# Mutating a nanobody against an Oscillibacter DUF4313 domain-containing protein

Target sequence: MKKQWTNFPGLHDEHIVSLHKEAYLNNQRLAVEVVAHEGGAEVPYALVTRNFSDEPISGPACSFFDSNNYGYILEWMLREGICTLTGNFVASGYCVYPEVEFDLALLQEGDAGSRAAPALAVLAGQDMLPPG

Starting nanobody (numbered sequentially along the chain): QVQLVESGGGLVQPGGSLRLSCVASGFTLSGADYNWFRQAPGKEREFVAGVFHYQDATYYADSVKGRFTVSRDDAKNTVYLQMNSLKPEDTGVYYCKRHDHRLNIDLWGQGTQVTVSS

In silico complex, binder last:
């Protein structure tokens, strides 16, 4: 069953979004992307996770959330029950990145059928450690 | 106009306590994260403790966990850092930072000095 939302806060109209789970190339940790549906096409909107490879993660359904850029999305996901705060975090670049546990049943598989090249490139870019 | 002002720093002996205050002016506390950072001489500014804008979840650096408590009082527009069992390595300038998630903007206070020395 494919879960979709019509109340996503990042769009001002009636766009449908879905949440897609993917894996970071370097350590296979969970990555989560918001995908908008426009005219029958799936368009990547936001990669909401960060891959702090040197920091421990609580489990395979957990990931650090990019609350610096997408704090309003994290608030929405918590309200919708898409994820919960684990109490762990990473502080980096004067930002705090909370760890969350996702309800995997609400995530669709990453892109075997829609050619994941743009999503993979974005995930690969997040393999780099922040400067400083 | 808009600002954060820290206070409550001072000189304290090891094992003592201090409570820092971060008073917001020109805005309310709601809708933002509030984090305490500290900077010792010759070191980079490091995260100490913070309160998240949703559900008032709190986070602590390992070095202060169990000894420090962050809290907020929306009626007084103030964020607090209660520091107990202070150690010489807690010495530094303590800064309050606000992160606004809608505007993606940070606001820093000017800092308050904490010195833990016998």
């Amino acid at each position: 069953m494919k879960k979709q939302w019509t109340n996503f806060p990042g769009l001002h109209d009636e766009h449908i979004v879905s949440l897609h789970k993917e894996a970071y190339l370097n350590n296979q940790r969970l990555a989560v992307e918001v995908v908008a549906h426009e005219g029958g096409a799936e368009v990547p909107y936001a990669l909401v996770t960060r891959n702090f490879s040197d920091e421990p993660i609580s489990g395979p359904a957990c990931s650090f959330f990019d609350s610096n850029n997408y704090g309003y999305i994290l608030e929405w996901m918590l309200r919708e029950g898409i994820c919960t705060l684990t109490g762990n975090f990473v502080a980096s670049g004067y930002c705090v990145y909370p760890e969350v546990e996702f309800d995997l049943a609400l995530l669709q598989e990453g892109d075997a059928g829609s050619r994941a090249a743009p999503a993979l490139a974005v995930l690969a870019g997040q393999d780099m450690l922040p400067p400083g | 106009q808009v600002q954060l002002v820290e206070s409550g720093g001072g000189l304290v002996q090891p094992g003592g306590s201090l409570r820092l205050s971060c008073v917001a002016s020109g805005f309310t506390l709601s809708g933002a994260d509030y984090n305490w950072f500290r900077q010792a001489p010759g070191k980079e500014r490091e995260f100490v403790a913070g309160v998240f804008h949703y559900q008032d979840a709190t986070y602590y650096a390992d070095s202060v966990k169990g000894r420090f408590t962050v809290s907020r009082d929306d009626a007084k527009n103030t964020v607090y850092l209660q520091m107990n069992s202070l150690k010489p390595e807690d010495t530094g300038v303590y800064y309050c930072k606000r992160h606004d998630h809608r505007l993606n903007i940070d606001l820093w206070g000017q800092g308050t000095q904490v010195t833990v020395s016998s």

All structures and outcomes here are computed rather than measured, with each ranking reflecting how a predicted interface is judged.

## Serine in place of His99

The nanobody's His99, in CDR3, lies against the target's Asn68 and hydrogen-bonds to its backbone. With serine there, the variant ranks level with the starting design, which remains the running best.

The shorter side chain makes no lasting contact, so the histidine's interactions seem dispensable in this setting.

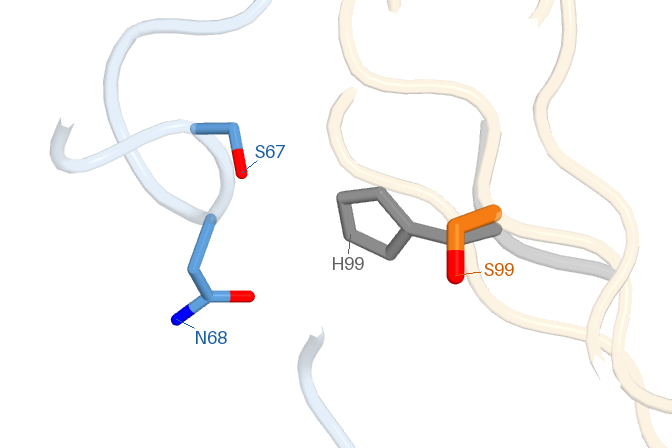
Serine in place of His99 near target Ser67 and Asn68, with the old side chain gray, the new one orange and target residues blue. Dashes in these pictures mark polar contacts in a single prediction; some don't hold up in repeat predictions, and the text doesn't count them.

## Proline in place of Asn35, phenylalanine in place of Tyr54, tyrosine in place of Asn104

Asn35 in CDR1 grazes the target's Val96, and Asn104 in CDR3 brushes its Asn68 and Asn69. Tyr54 in CDR2 rests on the target's helical Glu75 and Leu78. This variant ranks lower and is dropped.

It has no reliable modelled pose. Proline removes a backbone hydrogen-bond donor and might disturb the fold, but the mutations' effects cannot be separated.

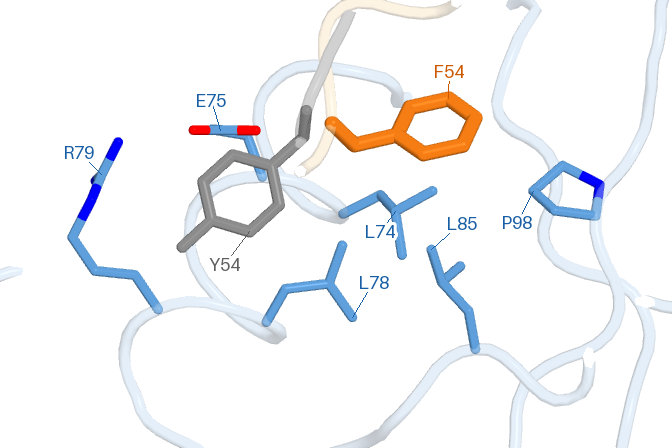
Phenylalanine in place of Tyr54, with target residues including Glu75, Leu78 and Arg79.

## Tyrosine in place of Phe52, leucine in place of Ala57 and Tyr59

All three positions belong to CDR2. Phe52 sits against the target's Leu74 and Leu85, Ala57 just reaches Leu85, and Tyr59 covers Gly87 and Phe89. The combination ranks much lower than the starting design.

The prediction cannot place it with confidence. A hydroxyl among leucines could be costly, as could losing the ring at 59, though neither is isolated here.

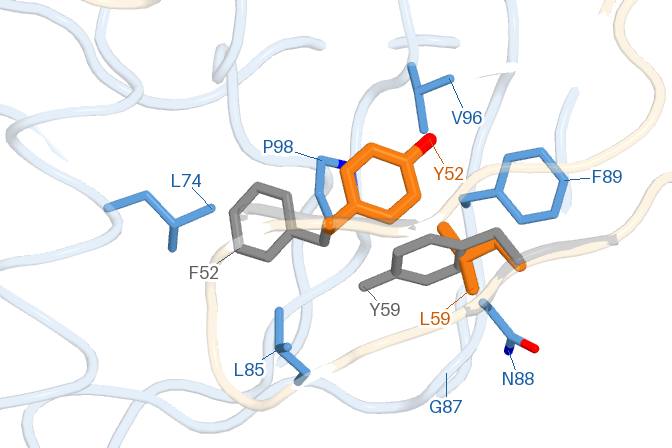
Leucine in place of Tyr59 and tyrosine in place of Phe52, laid onto the earlier pose near target Leu74, Leu85, Gly87 and Phe89.

## Histidine in place of Tyr54, alanine in place of Tyr59, proline in place of His99

These mutations alter the side chains meeting the target's Glu75 and Leu78 (Tyr54), Gly87 and Phe89 (Tyr59), and Asn68 (His99). Again the variant ranks far lower.

No dependable pose emerges. Alanine strips away a broad contact surface, histidine is more polar and proline restricts the CDR3 backbone, so any of them could contribute.

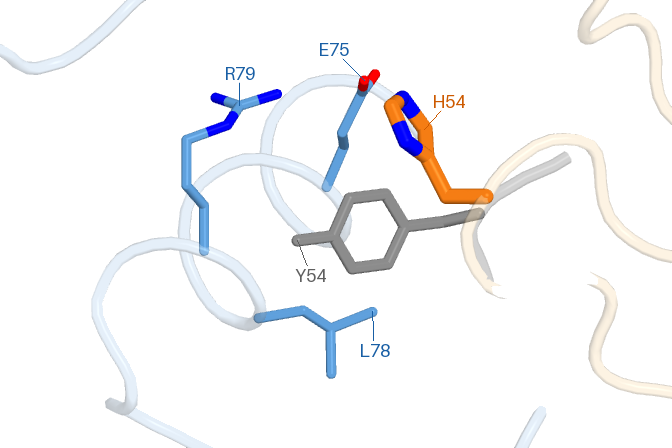
Histidine in place of Tyr54, laid onto the earlier pose beside target Glu75, Leu78 and Arg79.

## Methionine in place of Tyr59

Here the only change is to the ring lying over the target's Gly87 and Phe89. That is enough for a much lower rank, and the starting design stays.

The binding pose becomes uncertain. Glycine leaves the target's backbone exposed, and a flat ring probably covers it and the nearby phenylalanine better than a flexible chain does. This also fits the variants carrying leucine or alanine here.

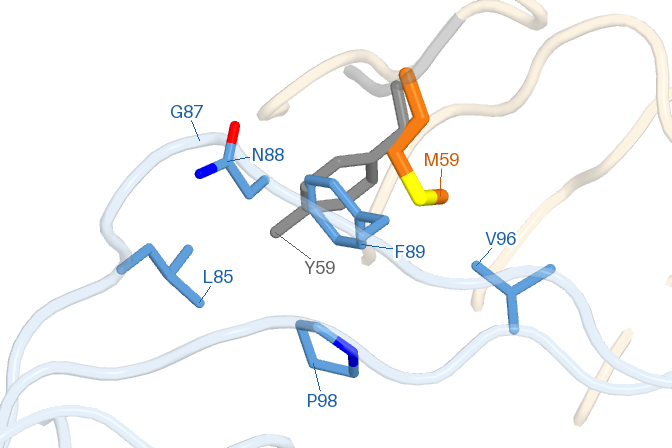
Methionine in place of Tyr59, with target residues including Gly87, Asn88 and Phe89.

## Serine in place of Ala57

Ala57 has only marginal contact with the target's Leu85, a strand residue. The serine variant ranks lower and is set aside.

Without a trustworthy pose the reason is tentative, but a polar hydroxyl may be a poor neighbour for leucine.

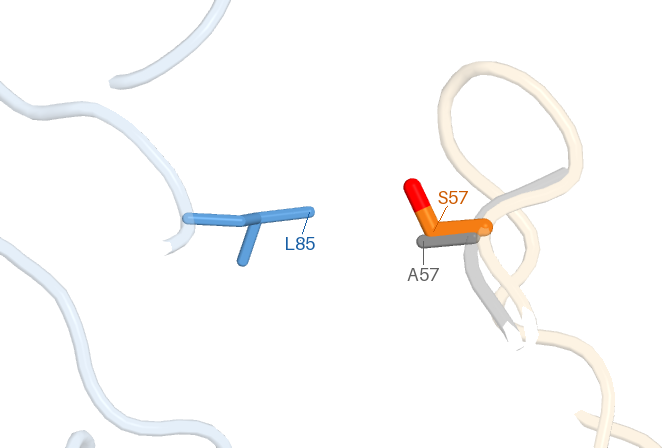
Serine in place of Ala57 next to target Leu85.

## Lysine in place of Asn104

Asn104 only skims the target's helical Asn68 and Asn69. With lysine, the design ranks much higher and becomes the running best.

Lys104 lies along Asn69 and hydrogen-bonds to its backbone, while the nanobody's Phe52 gains contact with the target's Leu78. The longer side chain probably closes a gap that asparagine can hardly span, offering both a packing surface and an amino group.

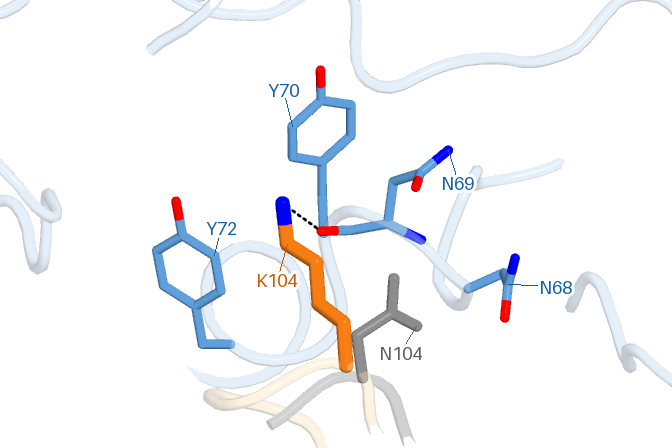
Lysine in place of Asn104 among target Asn68, Asn69, Tyr70 and Tyr72.

## Isoleucine in place of His101

In the Lys104 design, His101 of CDR3 rests against Gly71 in the target's helix. Isoleucine leaves the variant ranked far lower, so it is not kept.

There is no confident placement to inspect. Trading a flat, polar ring for a branched hydrocarbon may upset how this version of the loop sits.

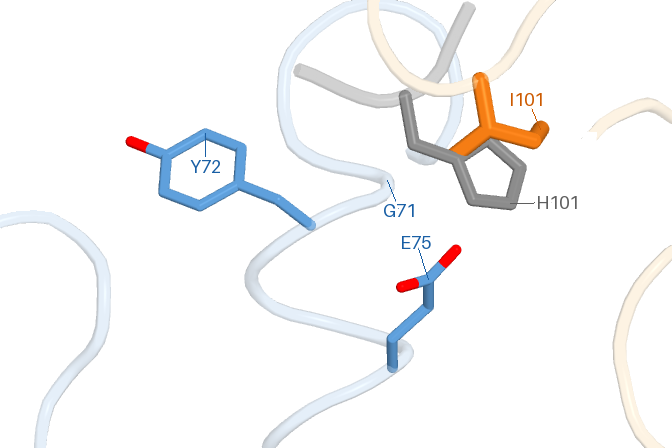
Isoleucine in place of His101 near target Gly71, Tyr72 and Glu75.

## Leucine in place of Phe52, phenylalanine in place of Tyr54, isoleucine in place of His101

In the running best, Phe52 contacts the target's Leu74, Leu78 and Leu85, Tyr54 meets Leu78 and Arg79, and His101 meets Gly71. This set also ranks much lower.

Its pose is unresolved. Isoleucine at 101 causes a large drop by itself, so the result says little about the CDR2 mutations.

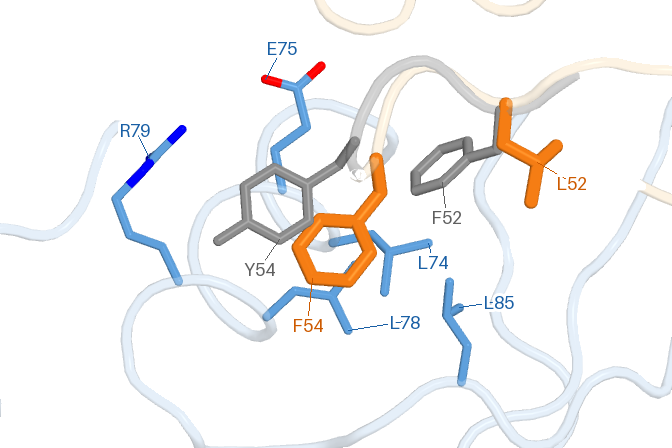
Phenylalanine in place of Tyr54 and leucine in place of Phe52, laid onto the earlier pose near target Leu74, Leu78, Arg79 and Leu85.

## Phenylalanine in place of Tyr54, isoleucine in place of His101, glutamate in place of Ile105

Tyr54 leans on the target's Leu78 and Arg79 and His101 on its Gly71, while Ile105 in CDR3 has no persistent target contact. The variant ranks higher, and all three mutations join Lys104 in the running best.

Phe54 keeps the same partners. Ile101 touches Gly71 and Glu75 and forms a backbone-to-backbone hydrogen bond with Tyr72, while Glu105 stays clear of the target. The nanobody's Phe52 trades Leu78 for Pro98, and its His99 gains a hydrogen bond to the backbone of Ser67.

Since isoleucine alone ranks far lower, its effect evidently depends on the accompanying mutations. They may let CDR3 settle differently against the helix, but no single one can take the credit.

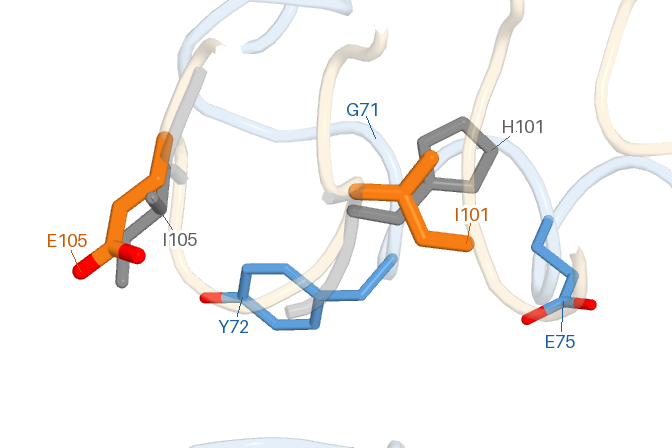
Isoleucine in place of His101 and glutamate in place of Ile105, with target Gly71, Tyr72 and Glu75.

## Leucine in place of Phe52

Phe52 now sits among the target's Leu74, Leu85 and Pro98. Leucine ranks lower, so phenylalanine stays.

Leu52 keeps Leu85 and Pro98 but loses Leu74. The nanobody's Phe54 picks up Glu75, and His99 loses its bond to Ser67. The smaller side chain is probably unable to span this hydrophobic patch from helix to strand.

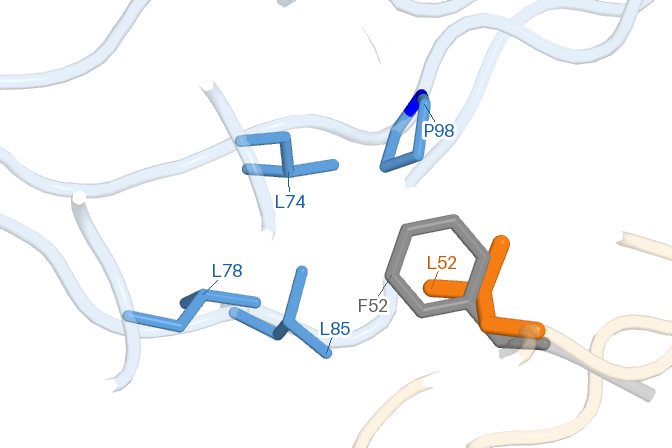
Leucine in place of Phe52 amid target Leu74, Leu78, Leu85 and Pro98.

## Threonine in place of Leu103

Leu103 in CDR3 makes no sustained contact with the target. The threonine variant ranks higher and takes over as the running best.

Thr103 makes none either, and His99 loses its hydrogen bond to the target's Ser67, so the contacts do not explain the gain. A smaller, more polar residue may simply suit the loop.

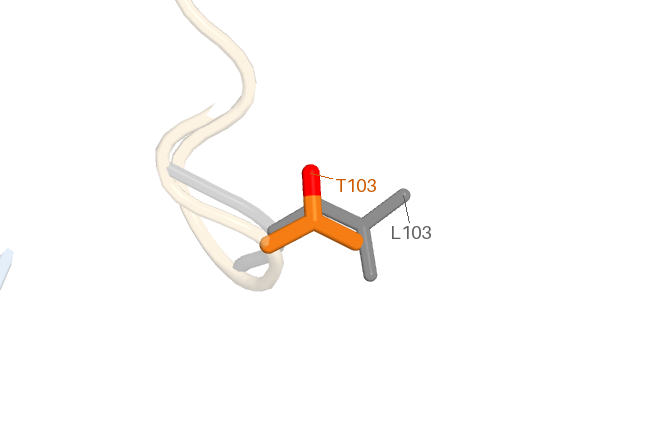
Threonine in place of Leu103, with no target residue near enough to draw.

## Valine in place of Ala57

Ala57 still sits at the fringe of the target's Leu85. Valine leaves the rank essentially unchanged and is not carried forward.

Val57 does make fuller contact with Leu85. Given the serine result, this position seems to tolerate a small nonpolar side chain without rewarding extra bulk.

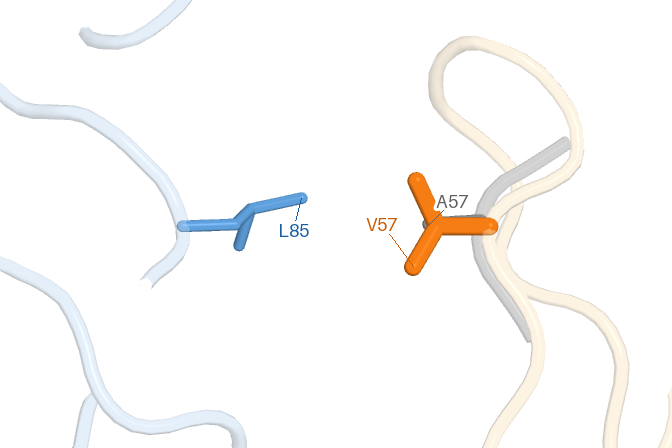
Valine in place of Ala57 beside target Leu85.

## Tyrosine in place of Phe54, lysine in place of Arg102, arginine in place of Lys104

Phe54 contacts the target's Leu78 and Arg79, Arg102 in CDR3 forms a salt bridge with Glu75, and Lys104 lies along Asn69. The variant ranks about the same, and the running best stands.

Tyr54 meets Glu75 and Leu78, Lys102 gives up the salt bridge and touches the target's Leu11, and Arg104 still lies on Asn69. These swaps preserve charge or aromatic character, which may be why they are tolerated, although gains and losses could be cancelling.

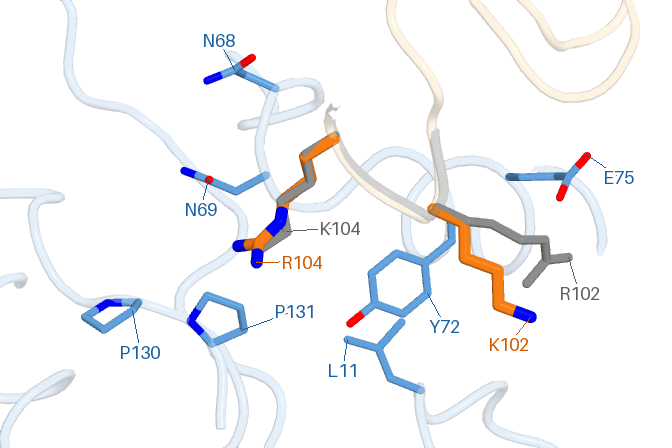
Arginine in place of Lys104 and lysine in place of Arg102, with target residues including Leu11, Asn69 and Glu75.

## Tyrosine in place of Phe54, asparagine in place of Ile101, glycine in place of Lys104

Phe54 sits on the target's Leu78 and Arg79, Ile101 on Gly71, Tyr72 and Glu75, and Lys104 on Asn69. This variant ranks much lower and is discarded.

Tyr54 keeps its partners and adds Glu75. Asn101 retains Gly71 and the backbone bond to Tyr72 but loses the packing against Tyr72 and Glu75. Gly104 only grazes Asn68, and the nanobody's Phe52 loses Leu85. Tyrosine is tolerated in the previous variant, so thinner CDR3 packing is the likelier cause, though positions 101 and 104 cannot be separated.

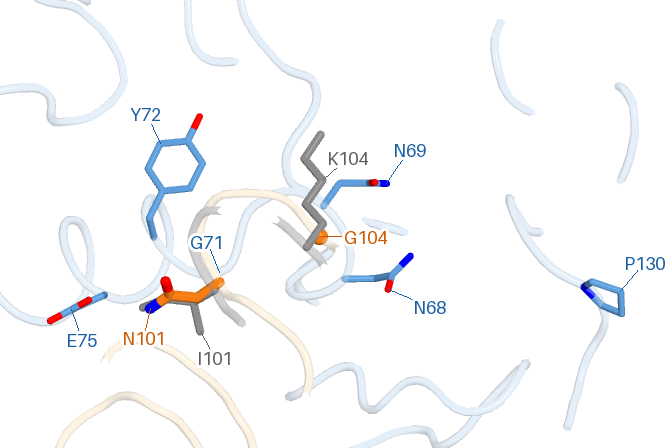
Asparagine in place of Ile101 and glycine in place of Lys104, with target residues including Asn69, Gly71, Tyr72 and Glu75.

## What the target wants from a binder

The best design overall carries Phe54, Ile101, Thr103, Lys104 and Glu105. It ranks far higher than the start, and its predicted interface is confident.

Final nanobody: QVQLVESGGGLVQPGGSLRLSCVASGFTLSGADYNWFRQAPGKEREFVAGVFHFQDATYYADSVKGRFTVSRDDAKNTVYLQMNSLKPEDTGVYYCKRHDIRTKEDLWGQGTQVTVSS

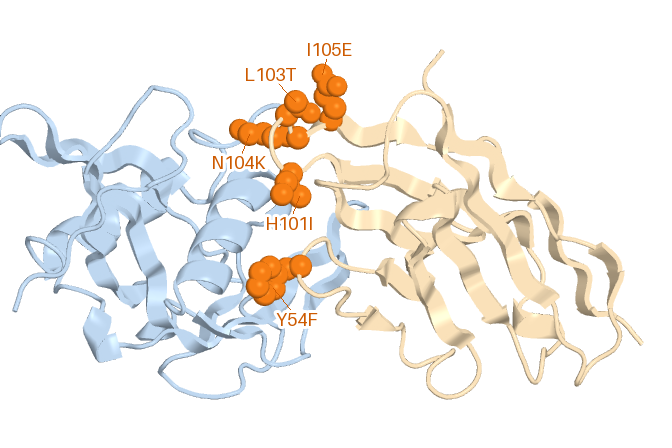
The final complex, with the target pale blue, the nanobody pale orange and side chains that differ from the start as orange spheres.

The predictions favor aromatic rings in CDR2: phenylalanine at 52 across the target's Leu74, Leu85 and Pro98, tyrosine at 59 over Gly87 and Phe89, and either ring at 54 against Leu78. Position 57 does best small and nonpolar.

In CDR3 they favor a long, positively charged residue at 104 reaching the target's Asn69, with lysine the best supported. Isoleucine at 101 suits the helix around Gly71, but ranks higher only in company with Phe54 and Glu105. Threonine at 103 helps without touching the target, while His99's contacts and Arg102's salt bridge appear less critical.

The nanobody's framework also contributes in the model, with Phe37, Arg45 and Trp108 around the target's Tyr94 and Phe47 against Phe89, Ala91 and Val96. Lys97 bonds to Tyr94's backbone, and His53 meets Gly71 and Glu75. None of these is mutated, so their preferences are untested.

The predictions argue against losing the ring at 52 or 59, putting serine at 57, or pairing asparagine at 101 with glycine at 104.